Interviewer: This site on the bacterial toxin RelE mixes charged side chains, exposed backbone and aromatic rings, and an antibody has to accommodate them all at once.

The target sequence is: MKVTFAAGASGRSYFEKFIEGLSVQDRAVVLAVFKDIQDHGFDAKGCEFRPIEGKLWEIKIRAPTGGYRFFYAMFATGHIHVLHSYKKQGRKAPVKELEVARKRLREDLGHEK

The starting antibody Fv is: VH: EVQLQQSGPELVKPGASVKMSCKASGYTFTDRFMHWVKQKPGQGLEWIGYIDPDDGETKYNEKFKGKATLTSDKSSSTAYMELSSLTSEDSAVYYCARGTTMGYWGQGTLVTVSA VL: DIVMTQSPATLSVTPGDRVSLSCRASQSIDFTVHWYRQKSHESPRLLIKYASMLASGIPSRFSGSGSGSDFTLSINSVEPEDVGVYYCQNEYSDTYTFGSGTKLEIK

Predicted structure:
């Protein structure tokens, strides 16, 4: 599974900035799960994949201090593109987090051709 | 070797409730959704809903809201479905299935509603 | 709500035939369609996920294609063990819908 990450003007991915703000133990779990996604795709352990709307999907990861959510889209059968990351505060994604993911999807889908 | 072992068949009267179980093994129970699917005799498959065993979050097919209740128990790695106010229309085989792609299925629980 | 329409309802074939089963969504969806086979008195078995990805342990004679609203399951050489009912299933906006099914029979 090819995994790519949305990035801002600086070239540093939003995902990278997000995980640097996590505790050492939570960051380790999140990185291990993404490595397993690269190696095993949708059969990866420690996560679940949920359709949200249109091309927008969500990866759910439980870490020692809380649950994490990662919005993504499949750009091709073997390629997921991670758009936005947040720590779960309630049962559903806040509207603001969805809007960020929608915006980045529109921006990056145009570049992917 | 992911395995989903469902509880045995149920013969129940109209108006009663029934609760069935789906015991999971061979994976971390809290990692994946557990879906429930209905199949009336000689008919197709109908999605009921899912539960996330990690936090208890549920999603239901609108058709089954008020009919089905999904719960789970982390300590026993078991998912449950309760059907209420049973009628003959609820007579079916009920499957549990693991994960968003439903790659692993239980053997089914036959529910027969008979006066 | 998305309706998944499968055709034909029944398909009678000879072993060795190449067959194609159709699944059509009532609106355009990406490629979030899965295919299952259910043999008589058995649980469904996942064959194809995400329109074209072969599930683990499934023989290579099975393949899937399509995107948008038209999806196809193909069997390039039908074997007697392939008898059963084939279901397509979509995932869209956290909702899961099965098609009506195609029964595959041997003549």
């Amino acid at each position: 599974m090819k995994v790519t990450f949305a990035a801002g003007a600086s070239g540093r991915s939003y995902f990278e900035k997000f995980i640097e703000g996590l505790s050492v133990q939570d960051r380790a779990v999140v990185l291990a799960v993404f490595k397993d996604i690269q190696d095993h795709g949708f059969d990866a352990k420690g996560c679940e994949f949920r359709p949200i709307e249109g091309k927008l999907w969500e990866i759910k990861i439980r870490a020692p201090t809380g649950g994490y959510r990662f919005f993504y889209a499949m750009f091709a059968t073997g390629h997921i593109h991670v758009l936005h990351s947040y720590k779960k505060q309630g049962r559903k994604a806040p509207v603001k987090e969805l809007e960020v993911a929608r915006k980045r999807l529109r921006e990056d889908l145009g570049h992917e051709k | 070797e992911v395995q989903l072992q469902q509880s045995g068949p149920e013969l129940v009267k109209p108006g009663a409730s029934v609760k069935m179980s789906c015991k999971a093994s061979g994976y971390t129970f809290t990692d994946r959704f557990m879906h429930w699917v209905k199949q009336k005799p000689g008919q197709g498959l109908e999605w009921i809903g899912y539960i996330d065993p990690d936090d208890g979050e549920t999603k239901y097919n609108e058709k089954f809201k008020g009919k089905a209740t999904l719960t789970s128990d982390k300590s026993s790695s078991t998912a449950y479905m309760e059907l209420s106010s049973l009628t003959s229309e609820d007579s079916a085989v009920y499957y549990c299935a693991r994960g968003t792609t439903m790659g692993y299925w239980g053997q089914g629980t036959l529910v027969t509603v008979s006066a | 709500d998305i309706v998944m329409t499968q055709s034909p309802a029944t398909l009678s074939v000879t072993p060795g035939d190449r067959v194609s089963l159709s699944c059509r969504a009532s609106q355009s969806i990406d490629f979030t369609v899965h295919w299952y086979r259910q043999k008589s008195h058995e649980s469904p078995r996942l064959l194809i996920k995400y329109a074209s990805m072969l599930a683990s342990g499934i023989p290579s004679r099975f393949s899937g294609s399509g995107s948008g609203s038209d999806f196809t399951l193909s069997i390039n050489s039908v074997e007697p063990e392939d008898v059963g009912v084939y279901y397509c299933q979509n995932e869209y906006s956290d909702t899961y819908t099965f098609g009506s099914g195609t029964k595959l029979e041997i003549k």

Designer: All the structures and binding effects here come from computation, not measurement. Numbering runs sequentially along each chain. H: and L: mark the antibody's heavy and light chains, and residues without a prefix belong to RelE. Each mutant is made from the working design, the best so far, and compared with it.

Interviewer: L:D94 rests against R50 and forms a backbone-to-backbone hydrogen bond with P51. Is D to Y at position L:94 expected to increase affinity?

Designer: No, a large decrease is expected. The mutant has no reliable binding arrangement, so I can only infer that a bulky, uncharged ring suits this spot beside R50 less well than aspartate.

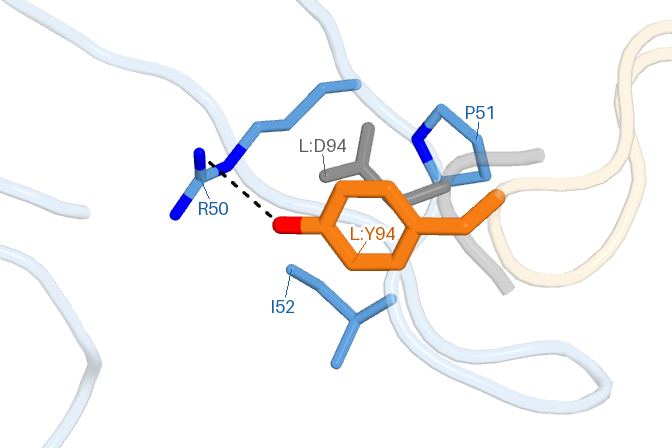
D to Y at position L:94, with the old side chain gray, the new one orange, and target residues R50, P51 and I52 blue. In every panel, a dashed line is a polar contact in that particular model; only those that persist from model to model count as bonds in the text.

Interviewer: H:R32 hydrogen-bonds to the backbone of F42 and A44, and lies against E48, forming a salt bridge. Is R to P at position H:32 likely to hurt the interaction?

Designer: Yes, it likely hurts badly. No dependable complex emerges. Proline cannot donate those hydrogen bonds, and its ring may also distort the loop.

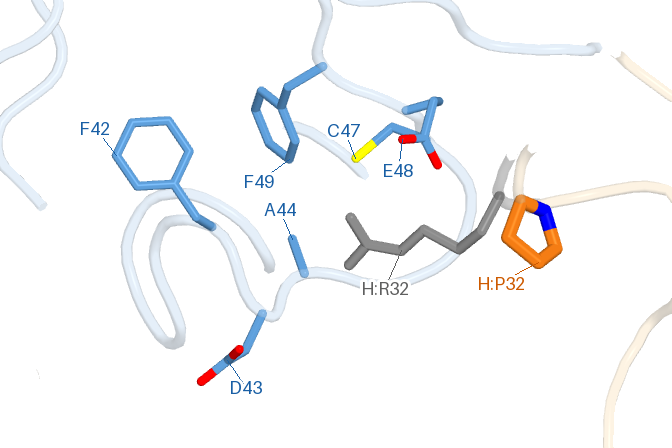
R to P at position H:32, with target residues F42, A44 and E48.

Interviewer: H:T100 hydrogen-bonds to E48 and the F49 backbone, and touches W57. Does the mutant with T to R at position H:100 bind less well than the working design?

Designer: Yes, far less well in the prediction, and its placement is uncertain. Arginine could in principle pair with E48, but it is probably too long for this space.

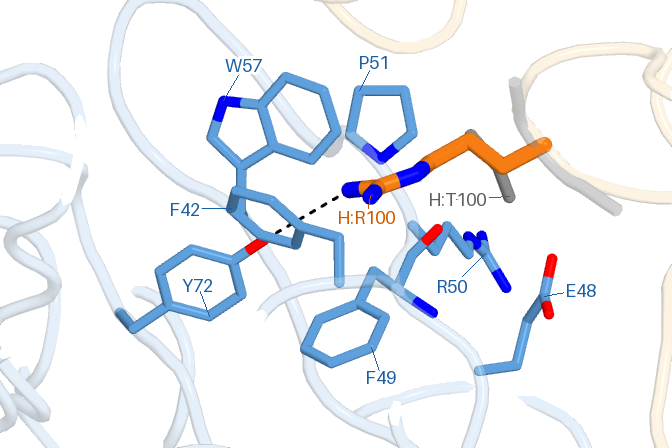
T to R at position H:100, among target residues E48, F49 and W57.

Interviewer: Suppose D to T at position L:30 and D to R at position L:94 are both present. L:D30 forms a salt bridge with K55, while L:D94 meets R50 and P51. Does the antibody become a poorer binder?

Designer: Yes, a much poorer one is predicted, with no trustworthy structure. Removing K55's partner and putting a positive charge near R50 could each hurt, but their effects cannot be separated. The starting antibody remains the working design.

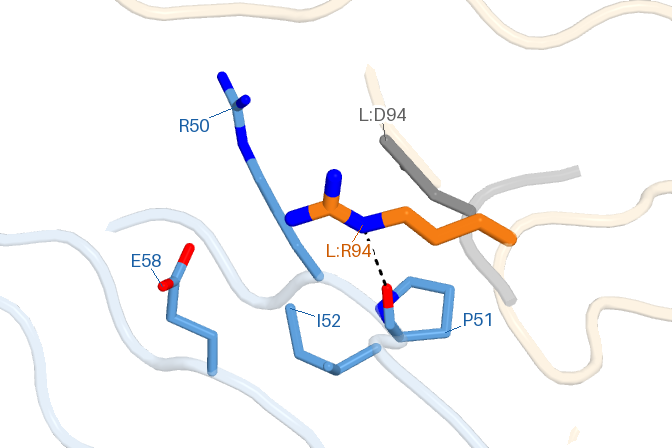
D to R at position L:94, with target residues R50, P51, I52 and E58.

Interviewer: L:M53 sits against F42 and T77. What is the verdict on M to L at position L:53?

Designer: It is predicted to be beneficial, and it carries forward. Leucine keeps the same partners, perhaps covering them with less flexibility to lose on binding. Elsewhere, H:E57 gains a salt bridge with K88.

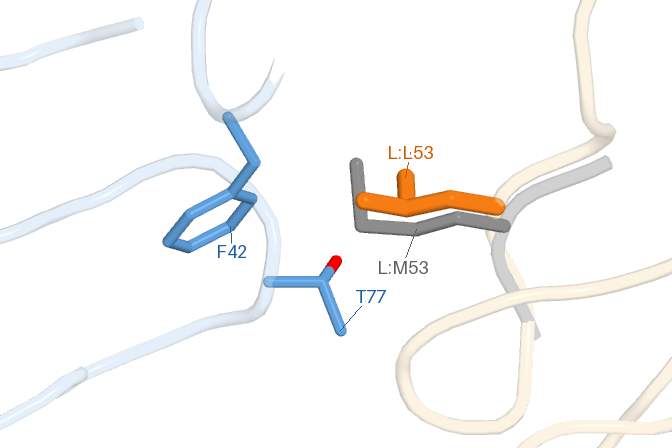
M to L at position L:53, beside target residues F42 and T77.

Interviewer: L:T32 leans on W57. Is T to D at position L:32 harmful or helpful to the complex?

Designer: Helpful, as modelled, so it joins the working design. Aspartate still touches W57. Hydrogen bonds appear from H:Y50 to R50, from the H:D55 backbone to R91, and from L:S93 to the G54 backbone. Meanwhile, H:R32 and H:E57 lose their salt bridges with E48 and K88 respectively, and H:T100 leaves W57. The benefit may come from this wider resettling.

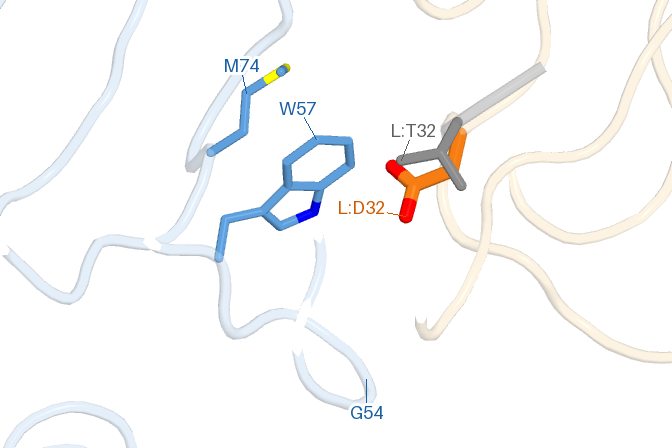
T to D at position L:32, with target residues G54, W57 and M74.

Interviewer: With L:D32 now against W57, is D to E at position L:32 expected to increase affinity?

Designer: No, a large decrease is expected. Glutamate keeps that contact and even hydrogen-bonds to W57. H:R32 regains its E48 salt bridge, while H:Y50 loses its bond to R50. These contacts don't explain so large a drop, though the extra length may strain the fit.

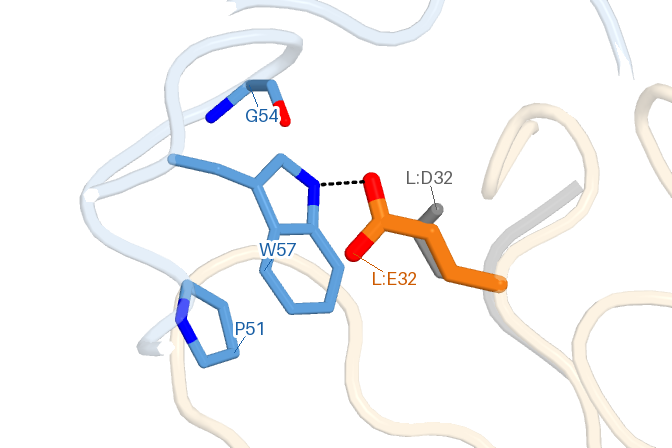
D to E at position L:32, with target residues P51, G54 and W57.

Interviewer: In the working design, H:R32 bonds to the backbone of F42, A44 and C47 and rests on E48. Is R to F at position H:32 likely to hurt?

Designer: Yes, it likely hurts severely, and the binding arrangement is unresolved. A phenyl ring offers backbone carbonyls no hydrogen bond donor, which probably leaves them unsatisfied.

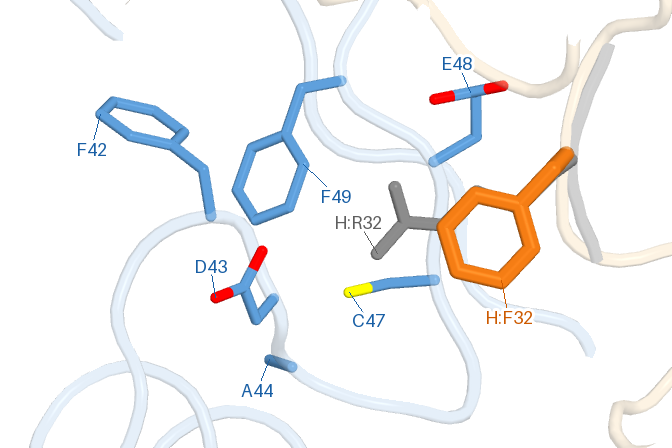
R to F at position H:32, overlaid on the earlier design's pose, with target residues F42, A44, C47 and E48.

Interviewer: H:T100 now hydrogen-bonds to E48 and the F49 backbone, and also presses against F49. Does T to D at position H:100 make the antibody bind less well?

Designer: Yes, weaker binding is predicted. The antibody adopts a different pose, with H:D100 touching Q89 and bonding to it backbone to backbone. Repulsion from E48 may disfavor the original placement.

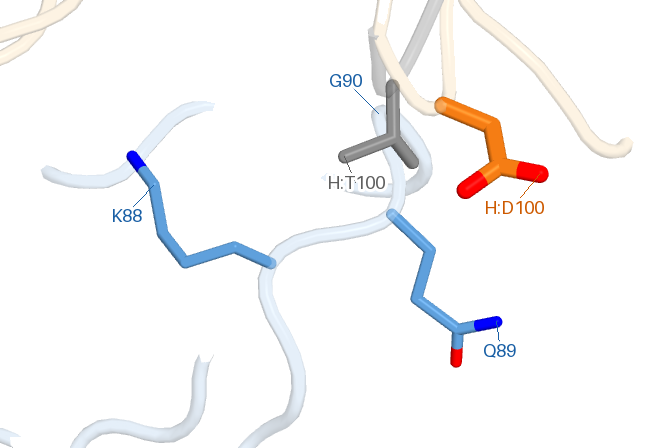
T to D at position H:100, with the old binder overlaid on the new pose near target residues K88, Q89 and G90.

Interviewer: Suppose R to Y at position H:32 replaces the arginine that holds the F42, A44 and C47 backbone. Is the result a poorer binder?

Designer: Yes, a far poorer one is expected, without a credible pose. Tyrosine can donate a hydrogen bond, but its rigid, neutral ring seems a poor substitute for a flexible, positive side chain.

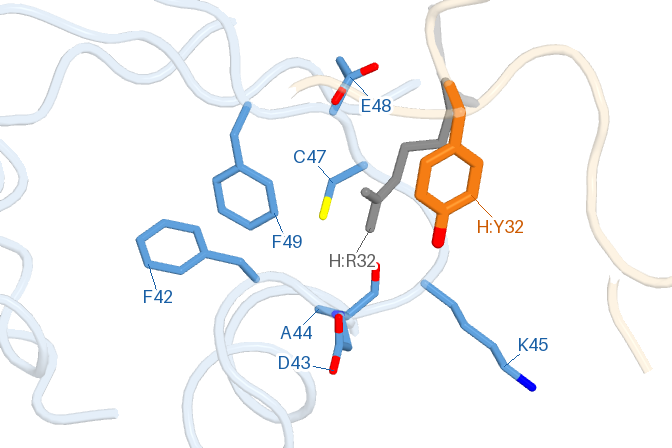
R to Y at position H:32, overlaid on the earlier design's pose, with target residues F42, A44, C47 and E48.

Interviewer: H:Y50 hydrogen-bonds to the target's R50. Your verdict on Y to D at position H:50?

Designer: Strongly detrimental, by prediction. There is no firm structure to inspect. Despite its complementary charge, aspartate may fall short of R50 or leave a gap where the ring supports the antibody's loops.

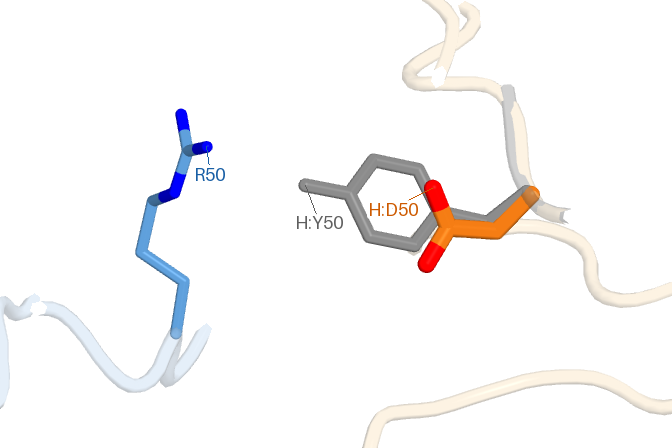
Y to D at position H:50, overlaid on the earlier design's pose, with target residue R50.

Interviewer: H:R32 still holds the F42, A44 and C47 backbone and touches E48. Is R to K at position H:32 harmful or helpful?

Designer: The prediction is helpful, and the change stays. Lysine keeps the bonds to A44 and C47 and the E48 contact, but not the bond to F42. H:T100 regains W57 while losing its backbone bond to E48, and H:Y50 loses its bond to R50. A compact positive tip may fit among these carbonyls more easily than arginine's broad one.

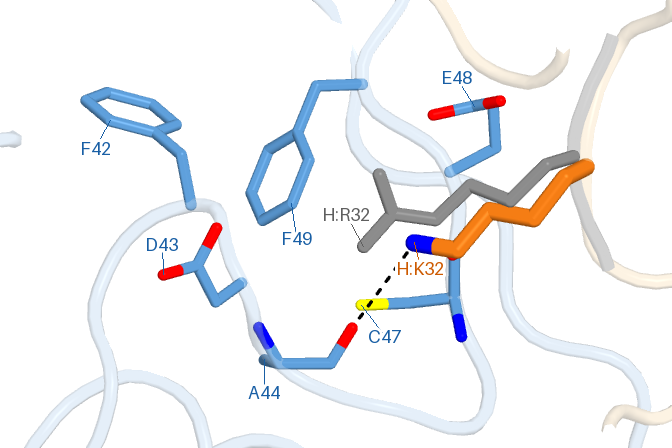
R to K at position H:32, with target residues F42, A44, C47 and E48.

Interviewer: L:S52 hydrogen-bonds to T77, and L:E91 lies against W57. Are S to N at position L:52 and E to V at position L:91 together expected to increase affinity?

Designer: Yes, an increase is expected, and both carry forward. Asparagine keeps the bond to T77 and adds packing there, valine stays against W57, and H:T100 no longer presses on F49. A nonpolar neighbor plausibly suits tryptophan, but neither change can be credited alone.

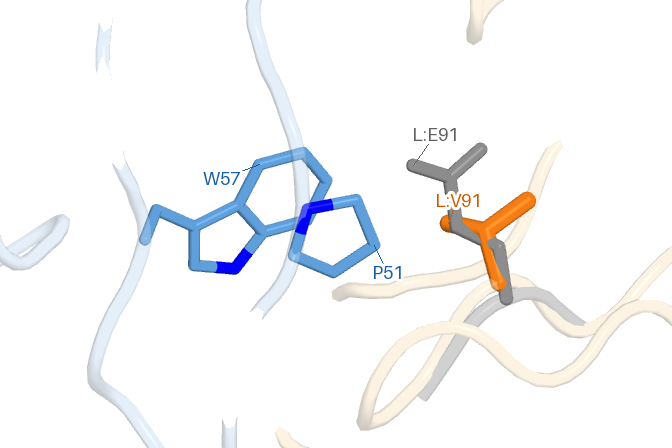
E to V at position L:91, beside target residues P51 and W57.

Interviewer: H:D31 touches G46 and bonds to its backbone. H:F33 lies across E48, R50 and K60, with its own backbone bonded to E48. Are D to G at position H:31 and F to L at position H:33 likely to hurt in combination?

Designer: Yes, they likely hurt greatly. Glycine only grazes C47 and E48, while leucine keeps the backbone bond but packs against R50 alone. H:K32 loses its bond to A44. Salt bridges appear from H:K32 to E48 and from H:D52 to R50, but apparently cannot make up for the looser fit. Either change could be responsible.

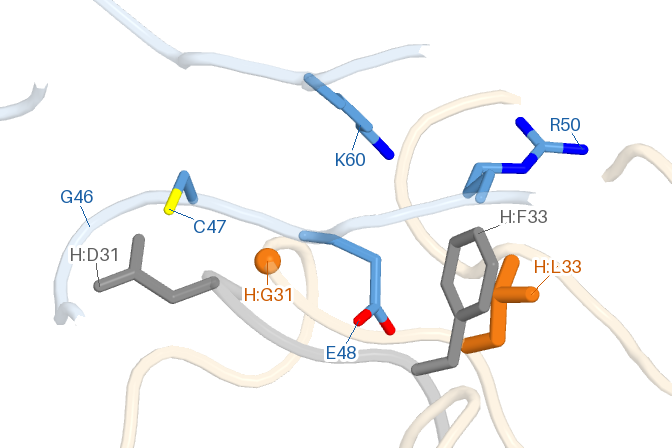
D to G at position H:31 and F to L at position H:33, with target residues G46, C47, E48, R50 and K60.

Interviewer: L:L53 covers F42 and T77. Does the mutant with L to D at position L:53 bind less well than the working design?

Designer: No, it is predicted to bind about as well, and with no gain, leucine stays. Aspartate merely brushes F42, which suggests that packing here is dispensable. The contacts don't explain why aspartate matches leucine when leucine improves on methionine.

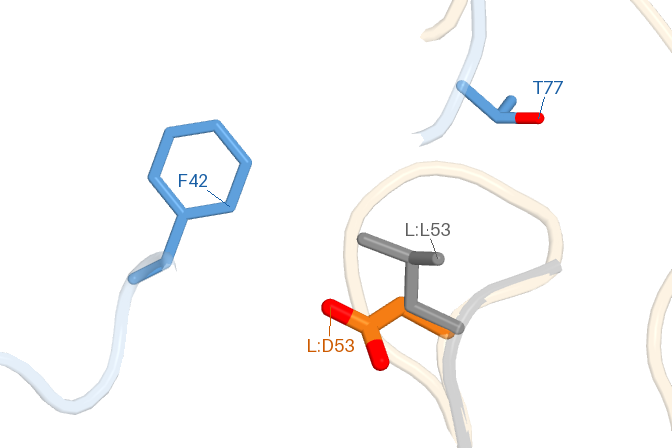
L to D at position L:53, beside target residues F42 and T77.

Interviewer: Which design comes out best overall?

Designer: The one combining R to K at position H:32, T to D at position L:32, S to N at position L:52, M to L at position L:53 and E to V at position L:91. It is predicted to bind far better than the start, with a confidently modelled interface.

Its sequence is: VH: EVQLQQSGPELVKPGASVKMSCKASGYTFTDKFMHWVKQKPGQGLEWIGYIDPDDGETKYNEKFKGKATLTSDKSSSTAYMELSSLTSEDSAVYYCARGTTMGYWGQGTLVTVSA VL: DIVMTQSPATLSVTPGDRVSLSCRASQSIDFDVHWYRQKSHESPRLLIKYANLLASGIPSRFSGSGSGSDFTLSINSVEPEDVGVYYCQNVYSDTYTFGSGTKLEIK

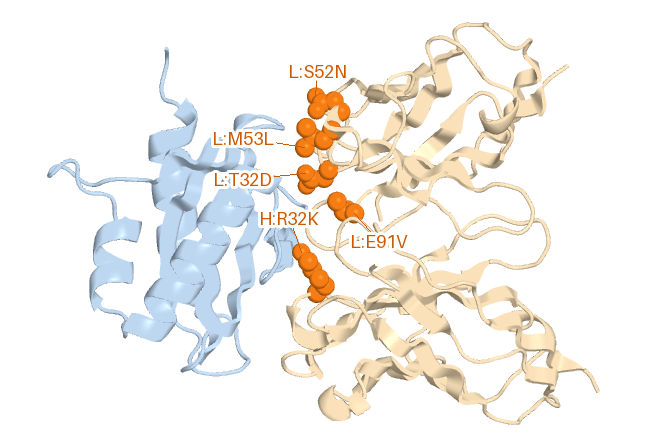
The whole final complex, with the target pale blue, the binder pale orange, and side chains that differ from the start as orange spheres.

Interviewer: What does this target want from a binder?

Designer: The predictions favor a close hydrogen-bonding fit along the stretch from A44 to F49. That means a flexible, positive donor at H:32, preferably lysine, and a small, neutral, polar residue such as threonine at H:100. They also favor keeping H:D31 and H:F33 as a pair, along with H:Y50.

Around W57, the preferred design has the short L:D32 and the nonpolar L:V91, the latter judged only together with L:N52 at T77. L:F31 and L:Y50 cover the patch around M74, while L:53 accepts leucine or aspartate. Aspartate is favored at L:94, beside P51. The acidic H:D52, H:D54, H:D55, H:E57 and L:D30 pair with K60, R62, K88, R50 and K55 respectively, and L:K49 pairs with D43, though no mutant isolates these salt bridges.

The predictions disfavor proline or aromatic rings at H:32, arginine or aspartate at H:100, aspartate at H:50, glutamate at L:32, and tyrosine or possibly arginine at L:94. Charge and hydrogen bonds appear to help here only when the side chain's length and shape also fit.